Target, a rhodanese-like domain from Hexamita inflata: MMQMFSPSSLIIDVRDHDYGLGGCIQNAIHIPHFYPQKIINRVNNSPFIFIYVYCQCGLNRSVKIANILRENCFGKEIFVIEGGFTQFSDEFRQFIV

Starting antibody Fv, heavy and light variable domains: VH: QVQLLESGAVLARPGTSVKISCKASGFDLNYYTMHWVKQRPGQGLEWIGGNLAGFDEAMYDPKFQGRVTITADTSTSTVFMELSSLRSEDTAVYYCARRGADSLDYWGQGTLVTVSS VL: DIQMTQSPSSLSASVGDRVTITCKASQDINKWLSWYQQKPEKAPKSLIYYASSLADGVPSRFSGSGSGTDYTLTISSLQPEDFATYYCLQDKGYLATFGGGTKVEIK

In silico complex, binder last:
């Protein structure tokens, strides 16, 4: 079982206009990258240890948000889903809703 | 501590452009989305759009797309709104506001823009 | 685009009255709704966030409730300083939308 689906993990979809294109990763919450303070607050006020962040392609929005979280959220391990939703959905279709 | 100070009132002619400013102090613009809100005399609040300086990115309500540009200068901690092709219905007070974790938690004092021939 | 319908547009009330204001969203906004109070010639002030949480310094006579598409602001016992215009704001997605406002006037 992937760590990202454990009870200690939070998955955040940070897509904006493209949210929901091709579906969403199972158990992900949606907070657009345009509102970084919402994301920081959600992470800091949650019991989750492992924070996974994704956008569509994994190259820009999710990387920048992950860096912001590392600077503002202590005691958390911050991960970017490599290749974003596009690559994840091609490899792991069973986890797409 | 947190303070938003807007530029002064503007009198403008139809068809021209106006650029107004919002100087922020007490926080880092890179981590907050700054909004602009319009209020015509005697009318309600309208969301215009916002700027996230850390991503060099702006988003707009479709009603304002194409006539409004929202920018930021992090070196002076200032957000700008430029409105072009001014019309009489653009006469309004324009507020800047900071998007905190939960709400628009700090507001500027408002800038009156008056459009008259 | 999410539309917000706020009602009533105005109401008259006396000091001590219970006042209820509603906002209805065109789609589920998952409690991403905040309430603002605005007095004449002043900037708005945050009252309620995330549908039901009081902002700092806001009197407990203000309360918010709702989920999905239907949200309510309640003032349990109206005070003289509460005569103002009230607005809801949704920001579930990246675009935000204000309700049309409710002017609360002295009867």
């Amino acid at each position: 079982m992937m760590q990202m689906f454990s009870p200690s993990s939070l998955i955040i979809d940070v897509r904006d206009h493209d949210y929901g294109l091709g579906g969403c990763i199972q158990n992900a919450i949606h907070i657009p990258h345009f509102y970084p303070q919402k994301i920081i607050n959600r992470v800091n006020n949650s019991p989750f240890i492992f924070i996974y962040v994704y956008c569509q392609c994994g190259l820009n929005r999710s990387v920048k948000i992950a860096n912001i979280l590392r600077e503002n959220c202590f005691g958390k391990e911050i991960f970017v889903i490599e290749g974003g939703f596009t690559q994840f959905s091609d490899e792991f279709r069973q986890f797409i809703v | 501590q947190v303070q938003l100070l807007e530029s002064g009132a503007v009198l403008a002619r139809p068809g021209t452009s106006v650029k107004i400013s919002c100087k922020a102090s007490g926080f880092d613009l890179n981590y907050y989305t700054m909004h602009w809100v319009k209020q015509r005399p005697g009318q309600g609040l309208e969301w215009i759009g916002g700027n996230l300086a850390g991503f060099d990115e702006a988003m707009y309500d479709p009603k304002f797309q194409g006539r409004v540009t929202i920018t930021a200068d992090t070196s002076t901690s200032t957000v700008f709104m430029e409105l072009s092709s001014l019309r009489s219905e653009d006469t309004a007070v324009y507020y800047c506001a900071r998007r905190g974790a939960d709400s628009l938690d700090y507001w500027g004092q408002g800038t009156l823009v008056t459009v008259s021939s | 685009d999410i539309q917000m319908t706020q009602s009533p547009s105005s109401l008259s009330a006396s000091v001590g009255d219970r006042v209820t204001i509603t906002c209805k969203a065109s789609q589920d906004i998952n409690k991403w709704l905040s309430w603002y109070q605005q007095k004449p010639e002043k900037a708005p002030k945050s009252l309620i966030y995330y549908a039901s949480s009081l902002a700092d310094g806001v009197p407990s006579r203000f309360s918010g409730s709702g989920s999905g598409t239907d949200y309510t602001l309640t003032i349990s016992s109206l005070q003289p300083e509460d005569f103002a215009t009230y607005y809801c704001l949704q920001d579930k997605g990246y675009l935000a939308t204000f309700g049309g406002g409710t002017k609360v006037e002295i009867k």

The site centres on the target loop from Pro32 to Tyr35 and the helical residues Pro36, Gln37, Lys38 and Asn41. Asp16, His17 and His30 lie on one flank, and a helical surface including Lys64, Ile65 and Ile68 lies on the other. Antibody residues are marked heavy or light and numbered sequentially along each chain; unmarked residues are the target's. All structures, and all judgements of whether a mutation helps, harms or preserves binding, are computed rather than measured. Each design is compared with the parent sequence, the best found up to that point.

## Design 1

Our calculations indicate that heavy F55H strongly disfavors complex formation. In CDR-H2, heavy Phe55 lies against His33, Lys64, Ile65 and Ile68. Histidine is smaller and more polar, probably a poor partner for the isoleucines, although the variant yields no reliable model to confirm this.

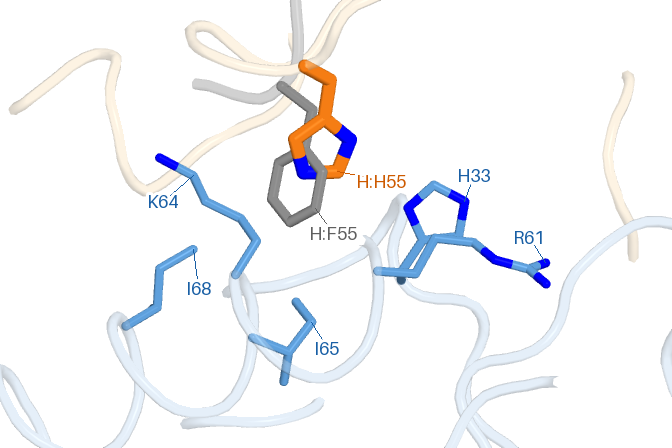
Heavy F55H beside His33, Arg61, Lys64, Ile65 and Ile68, with the old side chain gray, the new one orange and target residues blue. Here and below, any dashes link polar atoms that lie close in one sampled model; only those that persist from model to model count as bonds in the text.

## Design 2

If heavy A101S + light G93T goes ahead, the parent sequence is predicted to remain the better binder. In CDR-H3, heavy Ser101 keeps alanine's contact with Asn41 and adds Gln37. In CDR-L3, light Thr93 makes a backbone hydrogen bond to Tyr35, which glycine only grazed. Heavy Thr33 loses Tyr35, but the contacts do not clearly explain the decline.

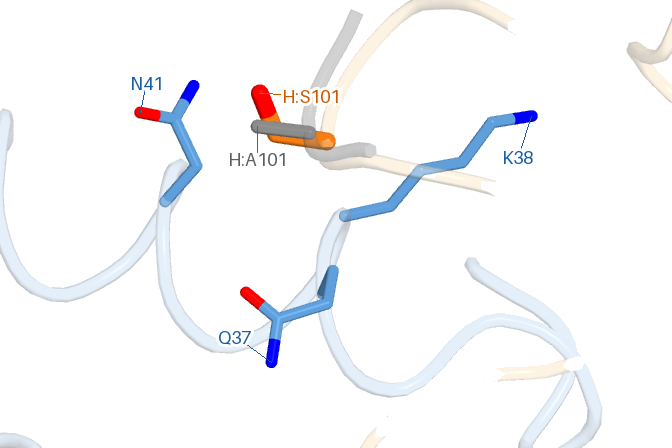
Heavy A101S with Gln37, Lys38 and Asn41.

## Design 3

Heavy R99H + A101S modifies the antibody, and its predicted affinity rises. Heavy Arg99 in CDR-H3 contacts Tyr35 and Lys38, bringing two positive charges together. Histidine keeps both contacts while largely uncharged, a plausible source of the gain, though its effect is not isolated. Heavy Ser101 stays against Asn41, and light Trp32 gains Ile31. Both mutations enter the parent sequence.

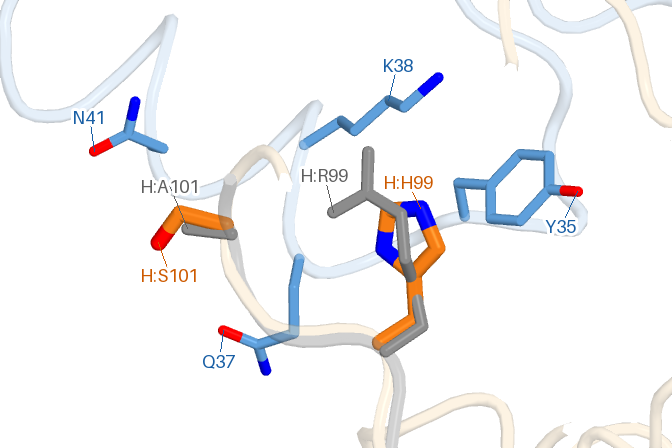
Heavy R99H + A101S with Tyr35, Gln37, Lys38 and Asn41.

## Design 4

For the light G93T variant, predicted affinity improves. The backbone hydrogen bond to Tyr35 appears again, light Asp91 gains contact with Tyr35, and light Lys92 bonds to His30, while heavy His35 loses Tyr35. Threonine may steady CDR-L3 better than flexible glycine. The mutation is kept. This sequence differs from design 2 only by heavy R99H, suggesting that the background matters.

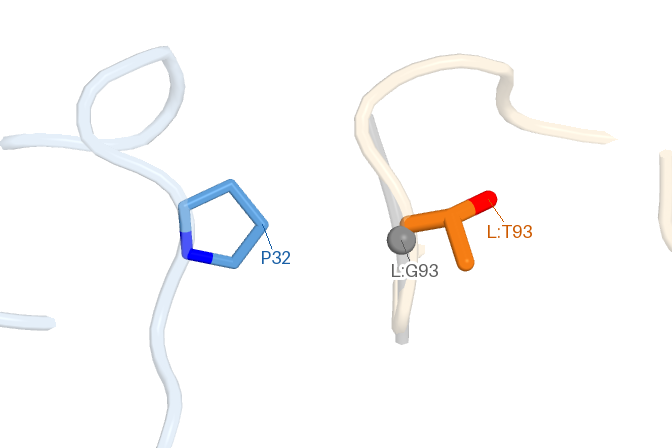
Light G93T near Pro32.

## Design 5

The calculations suggest that heavy N30F + G50Y + N51Y + L52D sharply weakens binding. No dependable complex emerges. Heavy Leu52 had covered His33, Phe34 and Pro36, a largely nonpolar patch ill suited to aspartate. The three new aromatics replace residues with little or no target contact and may crowd the loops.

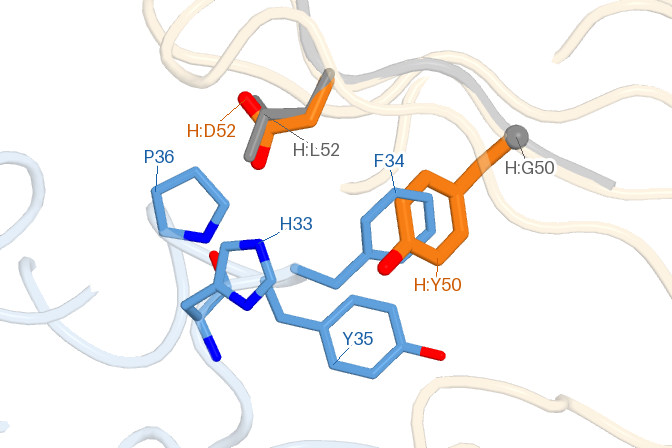
Heavy L52D + G50Y laid onto the parent sequence's pose, with His33, Phe34, Tyr35 and Pro36.

## Design 6

With light D91Y in place, the parent sequence is expected to be by far the better binder. Light Asp91 in CDR-L3 touches Tyr35 and holds Lys38 through a salt bridge and a backbone hydrogen bond. Tyrosine removes the charge and adds bulk, and the variant cannot be placed with confidence.

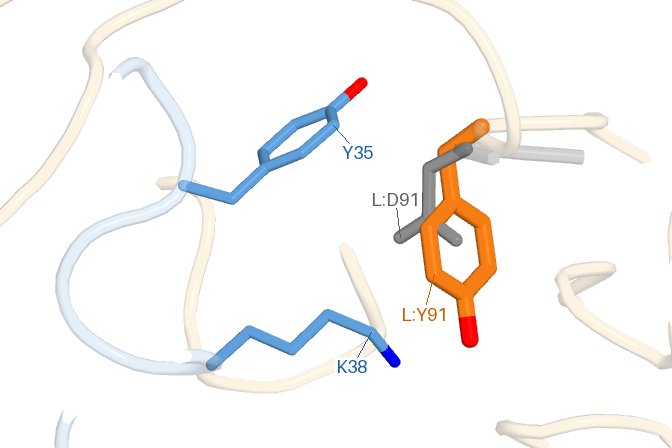
Light D91Y with Tyr35 and Lys38.

## Design 7

Heavy N51Y + light D91W alters both chains, and modelled affinity falls steeply. Light Trp91 gives up Lys38 and only brushes Tyr35, while heavy Tyr51 remains marginal to Phe34. Hydrogen bonds to Gln37 and His30 disappear, and heavy Glu57 approaches the like-charged Asp16. As in design 6, an aromatic appears unable to replace the aspartate.

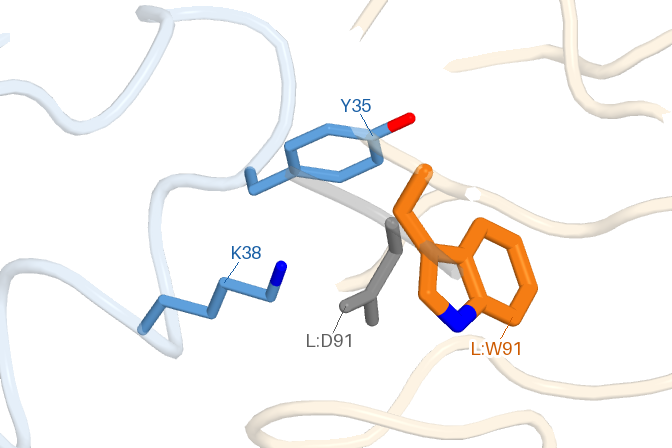
Light D91W with Tyr35 and Lys38.

## Design 8

For heavy Y31I + D102F + S103E + light N30E, computed affinity improves. In CDR-H1, heavy Ile31 keeps the Ile68 contact and the backbone bond to Gln37, giving up tyrosine's hydrogen bond to Glu71. Heavy Phe102 rests against Asn41, which aspartate scarcely reached. Neither glutamate makes steady target contact, and light Trp32 and Asp91 lose some packing. Added nonpolar contact may help, but no mutation can be credited alone. All four join the parent sequence.

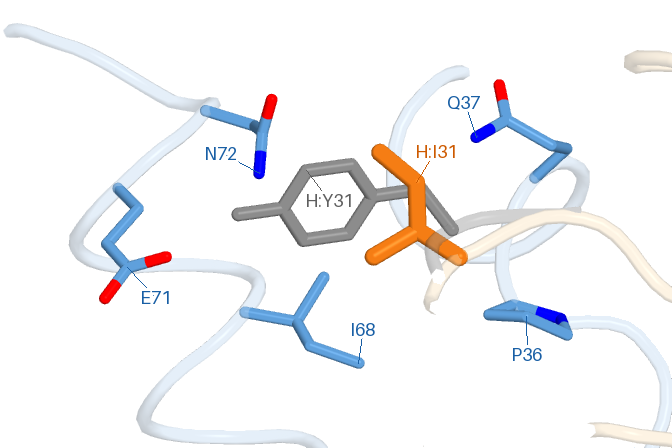
Heavy Y31I with Pro36, Gln37, Ile68, Glu71 and Asn72.

## Design 9

Our calculations indicate that heavy G50W + H99S + S101D + light T93I strongly disfavors the complex. Heavy Trp50 reaches Phe34, and heavy Asp101 hydrogen-bonds to Lys38 and Asn41. However, heavy Ser99 abandons Tyr35 and Lys38, light Ile93 loses its bond to Tyr35, and heavy Thr33 and Met59 no longer cover Phe34. The new contacts apparently cannot replace these central ones.

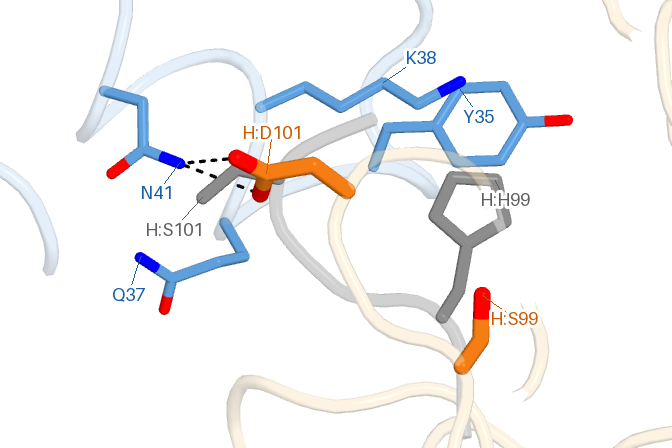
Heavy S101D + H99S with Tyr35, Gln37, Lys38 and Asn41.

## Design 10

If heavy T33D + L52E + H99Y + light Y94S is adopted, the parent sequence is predicted to bind far better. No trustworthy pose is found. Heavy Thr33 had hydrogen-bonded to the Phe34 backbone, and both it and heavy Leu52 lay against that ring, where acids would be costly to bury. Serine is also unlikely to match light Tyr94 across Asp16, His17 and Phe34.

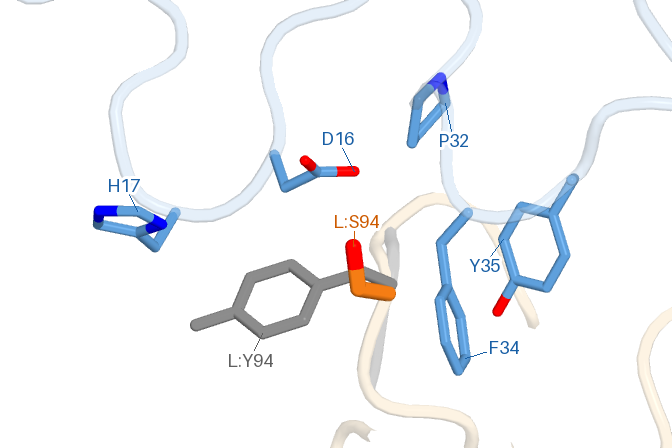
Light Y94S laid onto the parent sequence's pose, with Asp16, His17, Pro32, Phe34 and Tyr35.

## Design 11

Heavy L52F + light Y94K changes the antibody, and its expected affinity falls. Heavy Phe52 keeps leucine's contacts and reaches Ile68, but heavy Phe55 loses that residue. Light Lys94 forms a salt bridge with Asp16 while surrendering His17 and the backbone bond to Tyr35. An exposed charge pair may be worth less than the tyrosine's broad fit.

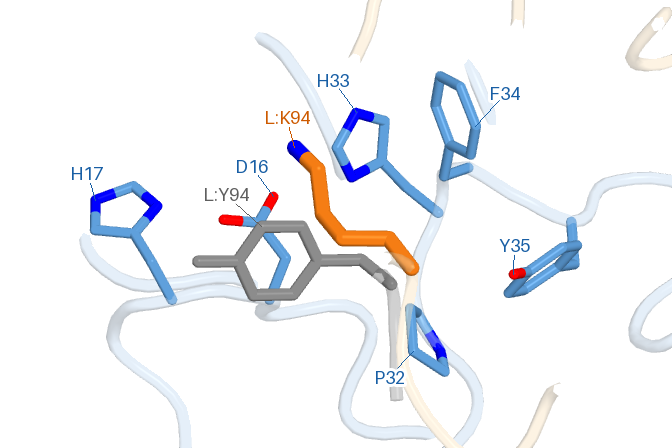
Light Y94K with Asp16, His17, Pro32, His33, Phe34 and Tyr35.

## Design 12

For heavy L52M + F55Y, predicted affinity holds about steady. Heavy Met52 retains His33 and Pro36 but not Phe34, and heavy Tyr55 retains only Lys64 and Ile68. Heavy Ile31 also loses Ile68. A new salt bridge from heavy Glu57 to Lys64 may offset these losses. The parent sequence is unchanged.

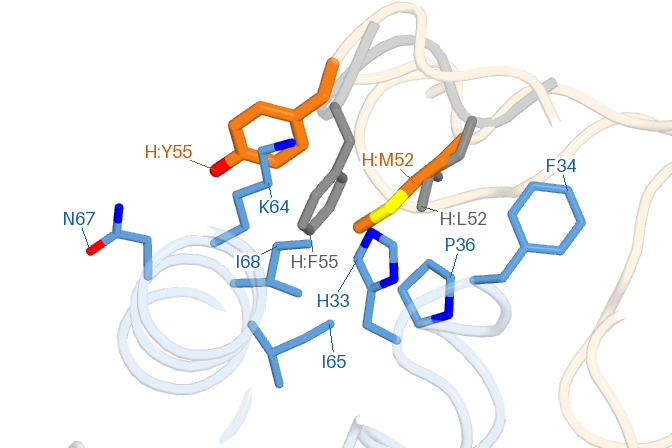
Heavy F55Y + L52M with His33, Phe34, Pro36, Lys64, Ile65 and Ile68.

## Design 13

The calculations show heavy G50L + F55L + light Y94D + L95F to be highly unfavorable for binding. The pose shifts. Heavy Leu50 gains Phe34 as heavy Thr33 loses it, heavy Leu55 misses both isoleucines, and light Phe95 makes no steady contact. Light Asp94 trades tyrosine's contacts for a probably repulsive approach to Asp16.

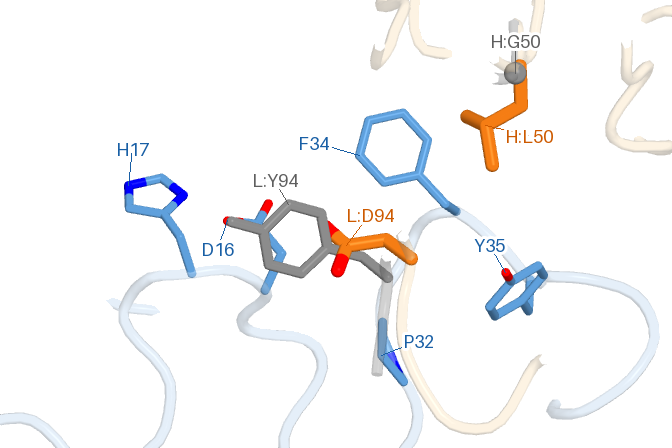
Light Y94D + heavy G50L with Asp16, His17, Pro32, Phe34 and Tyr35.

## Design 14

Should heavy Y32E + F55V + F102V + light Y94E go ahead, the parent sequence is expected to stay far ahead. Heavy Val55 keeps only His33, and heavy Val102 loses Asn41. Heavy Glu32 exchanges packing for a hydrogen bond at Gln37. Light Glu94 retains much of tyrosine's reach but puts negative charge beside Asp16. Lost aromatic surface and repulsion probably both contribute.

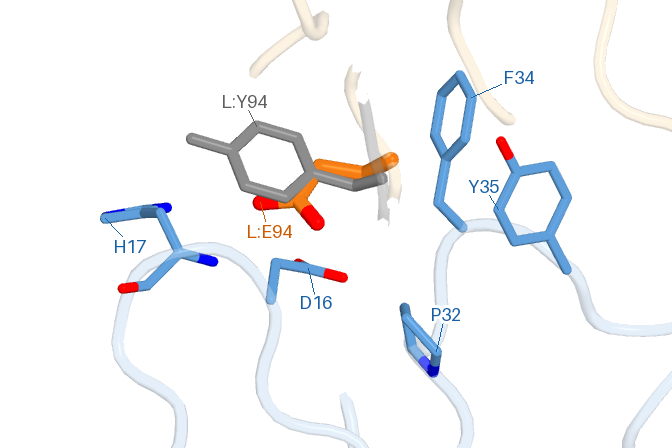
Light Y94E with Asp16, His17, Pro32, Phe34 and Tyr35.

## Design 15

Light K92V modifies CDR-L3, and modelled affinity stays about level. Valine drops the hydrogen bond to His30 and merely grazes Pro32 and Lys38, while light Asp91 loses Tyr35. The His30 bond therefore seems dispensable, but without a gain the mutation is not kept.

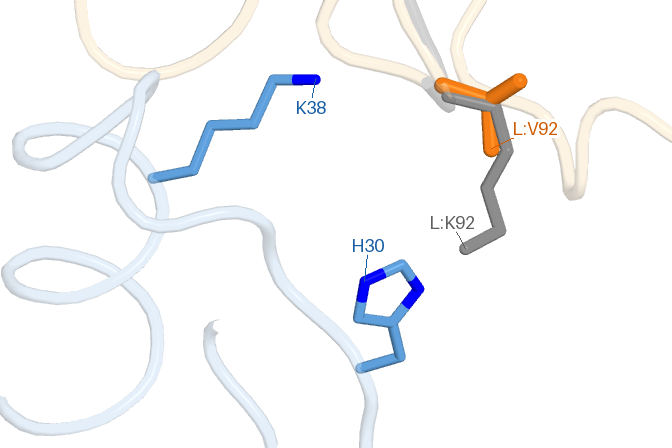
Light K92V with His30 and Lys38.

## Design 16

For heavy H35L + H99W, predicted affinity declines sharply. Heavy Trp99 still meets Tyr35 and Lys38, and heavy Leu35 loses only faint contacts. Across the interface, though, light Asp91 and Thr93 release Tyr35, and light Tyr94 releases Phe34. The larger ring or the loss of heavy His35 may unsettle the neighboring CDR-L3.

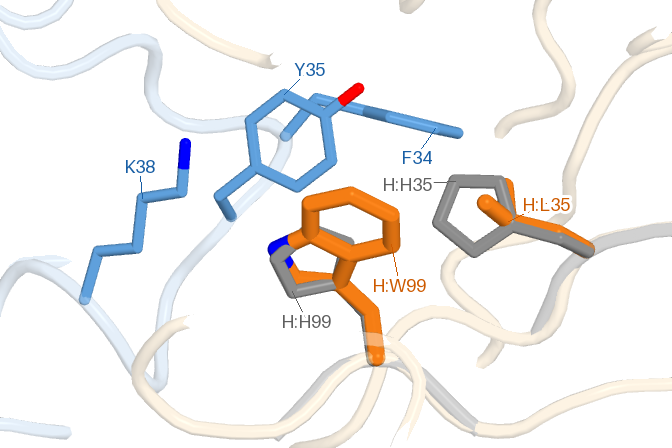
Heavy H99W + H35L with Phe34, Tyr35 and Lys38.

## Design 17

Our calculations indicate that heavy L52V + G100I + light D91N + Y94T greatly disfavors complex formation. Light Asn91 keeps the backbone bond to Lys38 but cannot form the salt bridge. Light Thr94 loses Asp16, His17 and Tyr35, heavy Val52 loses His33, and heavy Ile100 adds no firm contact. Even with a similar shape, the charge at light 91 may matter, although this design does not isolate it.

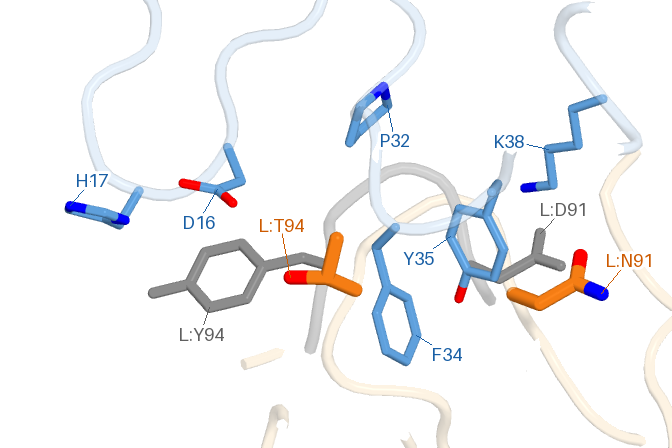
Light Y94T + D91N with Asp16, His17, Pro32, Phe34, Tyr35 and Lys38.

## Design 18

If heavy Y32R is introduced, the parent sequence is predicted to be the better binder. Arginine preserves tyrosine's contact with Gln37 and adds a hydrogen bond, so the contacts do not explain the loss. The ring may support CDR-H1 better than a flexible, charged side chain.

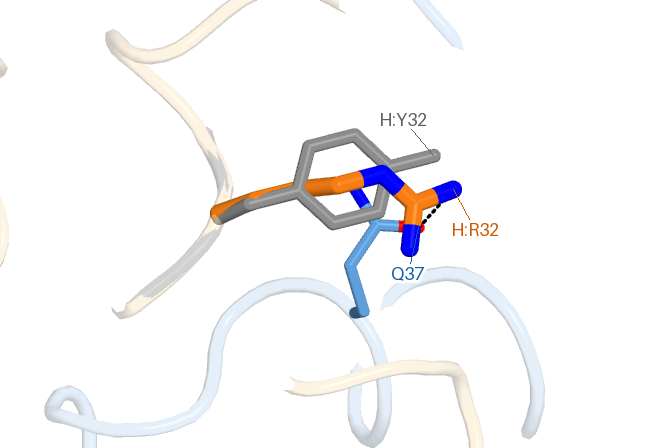
Heavy Y32R with Gln37.

## The resulting design and what the target wants

Design 8 is the best overall, with a confidently modelled interface and far better predicted binding than the start. It carries heavy Y31I + R99H + A101S + D102F + S103E and light N30E + G93T.

Final sequence: VH: QVQLLESGAVLARPGTSVKISCKASGFDLNIYTMHWVKQRPGQGLEWIGGNLAGFDEAMYDPKFQGRVTITADTSTSTVFMELSSLRSEDTAVYYCARHGSFELDYWGQGTLVTVSS VL: DIQMTQSPSSLSASVGDRVTITCKASQDIEKWLSWYQQKPEKAPKSLIYYASSLADGVPSRFSGSGSGTDYTLTISSLQPEDFATYYCLQDKTYLATFGGGTKVEIK

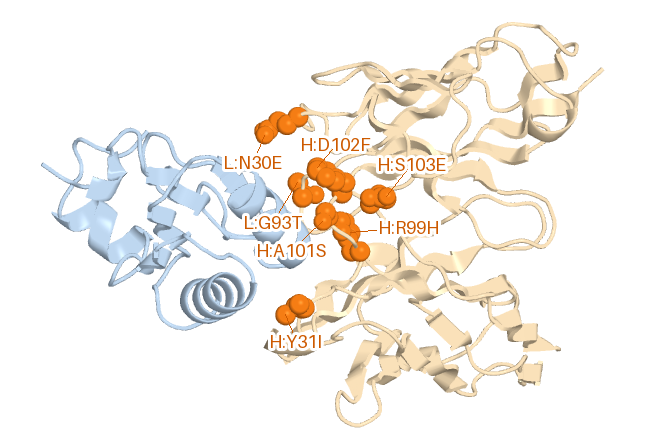
The final complex, with the target pale blue, the antibody pale orange and side chains that differ from the start as orange spheres.

The predictions favor close coverage of the His33 to Lys38 stretch. Around Phe34 and Pro36, they favor threonine at heavy 33 and a medium-sized nonpolar residue at heavy 52. Heavy 55 suits phenylalanine against Lys64, Ile65 and Ile68, with tyrosine tolerated alongside heavy Met52. Tyr35 and Lys38 are best served by aspartate at light 91, histidine at heavy 99 and threonine at light 93. Tyrosine is preferred at light 94 to span Asp16, His17, Phe34 and Tyr35, and at heavy 32 against Gln37. Heavy Ile31 and Phe102 are supported only as part of a group, and light 92 appears permissive.

The predictions argue against aromatics at light 91 and histidine at heavy 55. Less directly, from combined mutations, they discourage acids at heavy 33, heavy 52 or light 94, positive charge beside Lys38, bulk at heavy 50 and smaller aliphatic residues at heavy 55. An added hydrogen bond or salt bridge seldom appears to repay the loss of a well-fitted ring.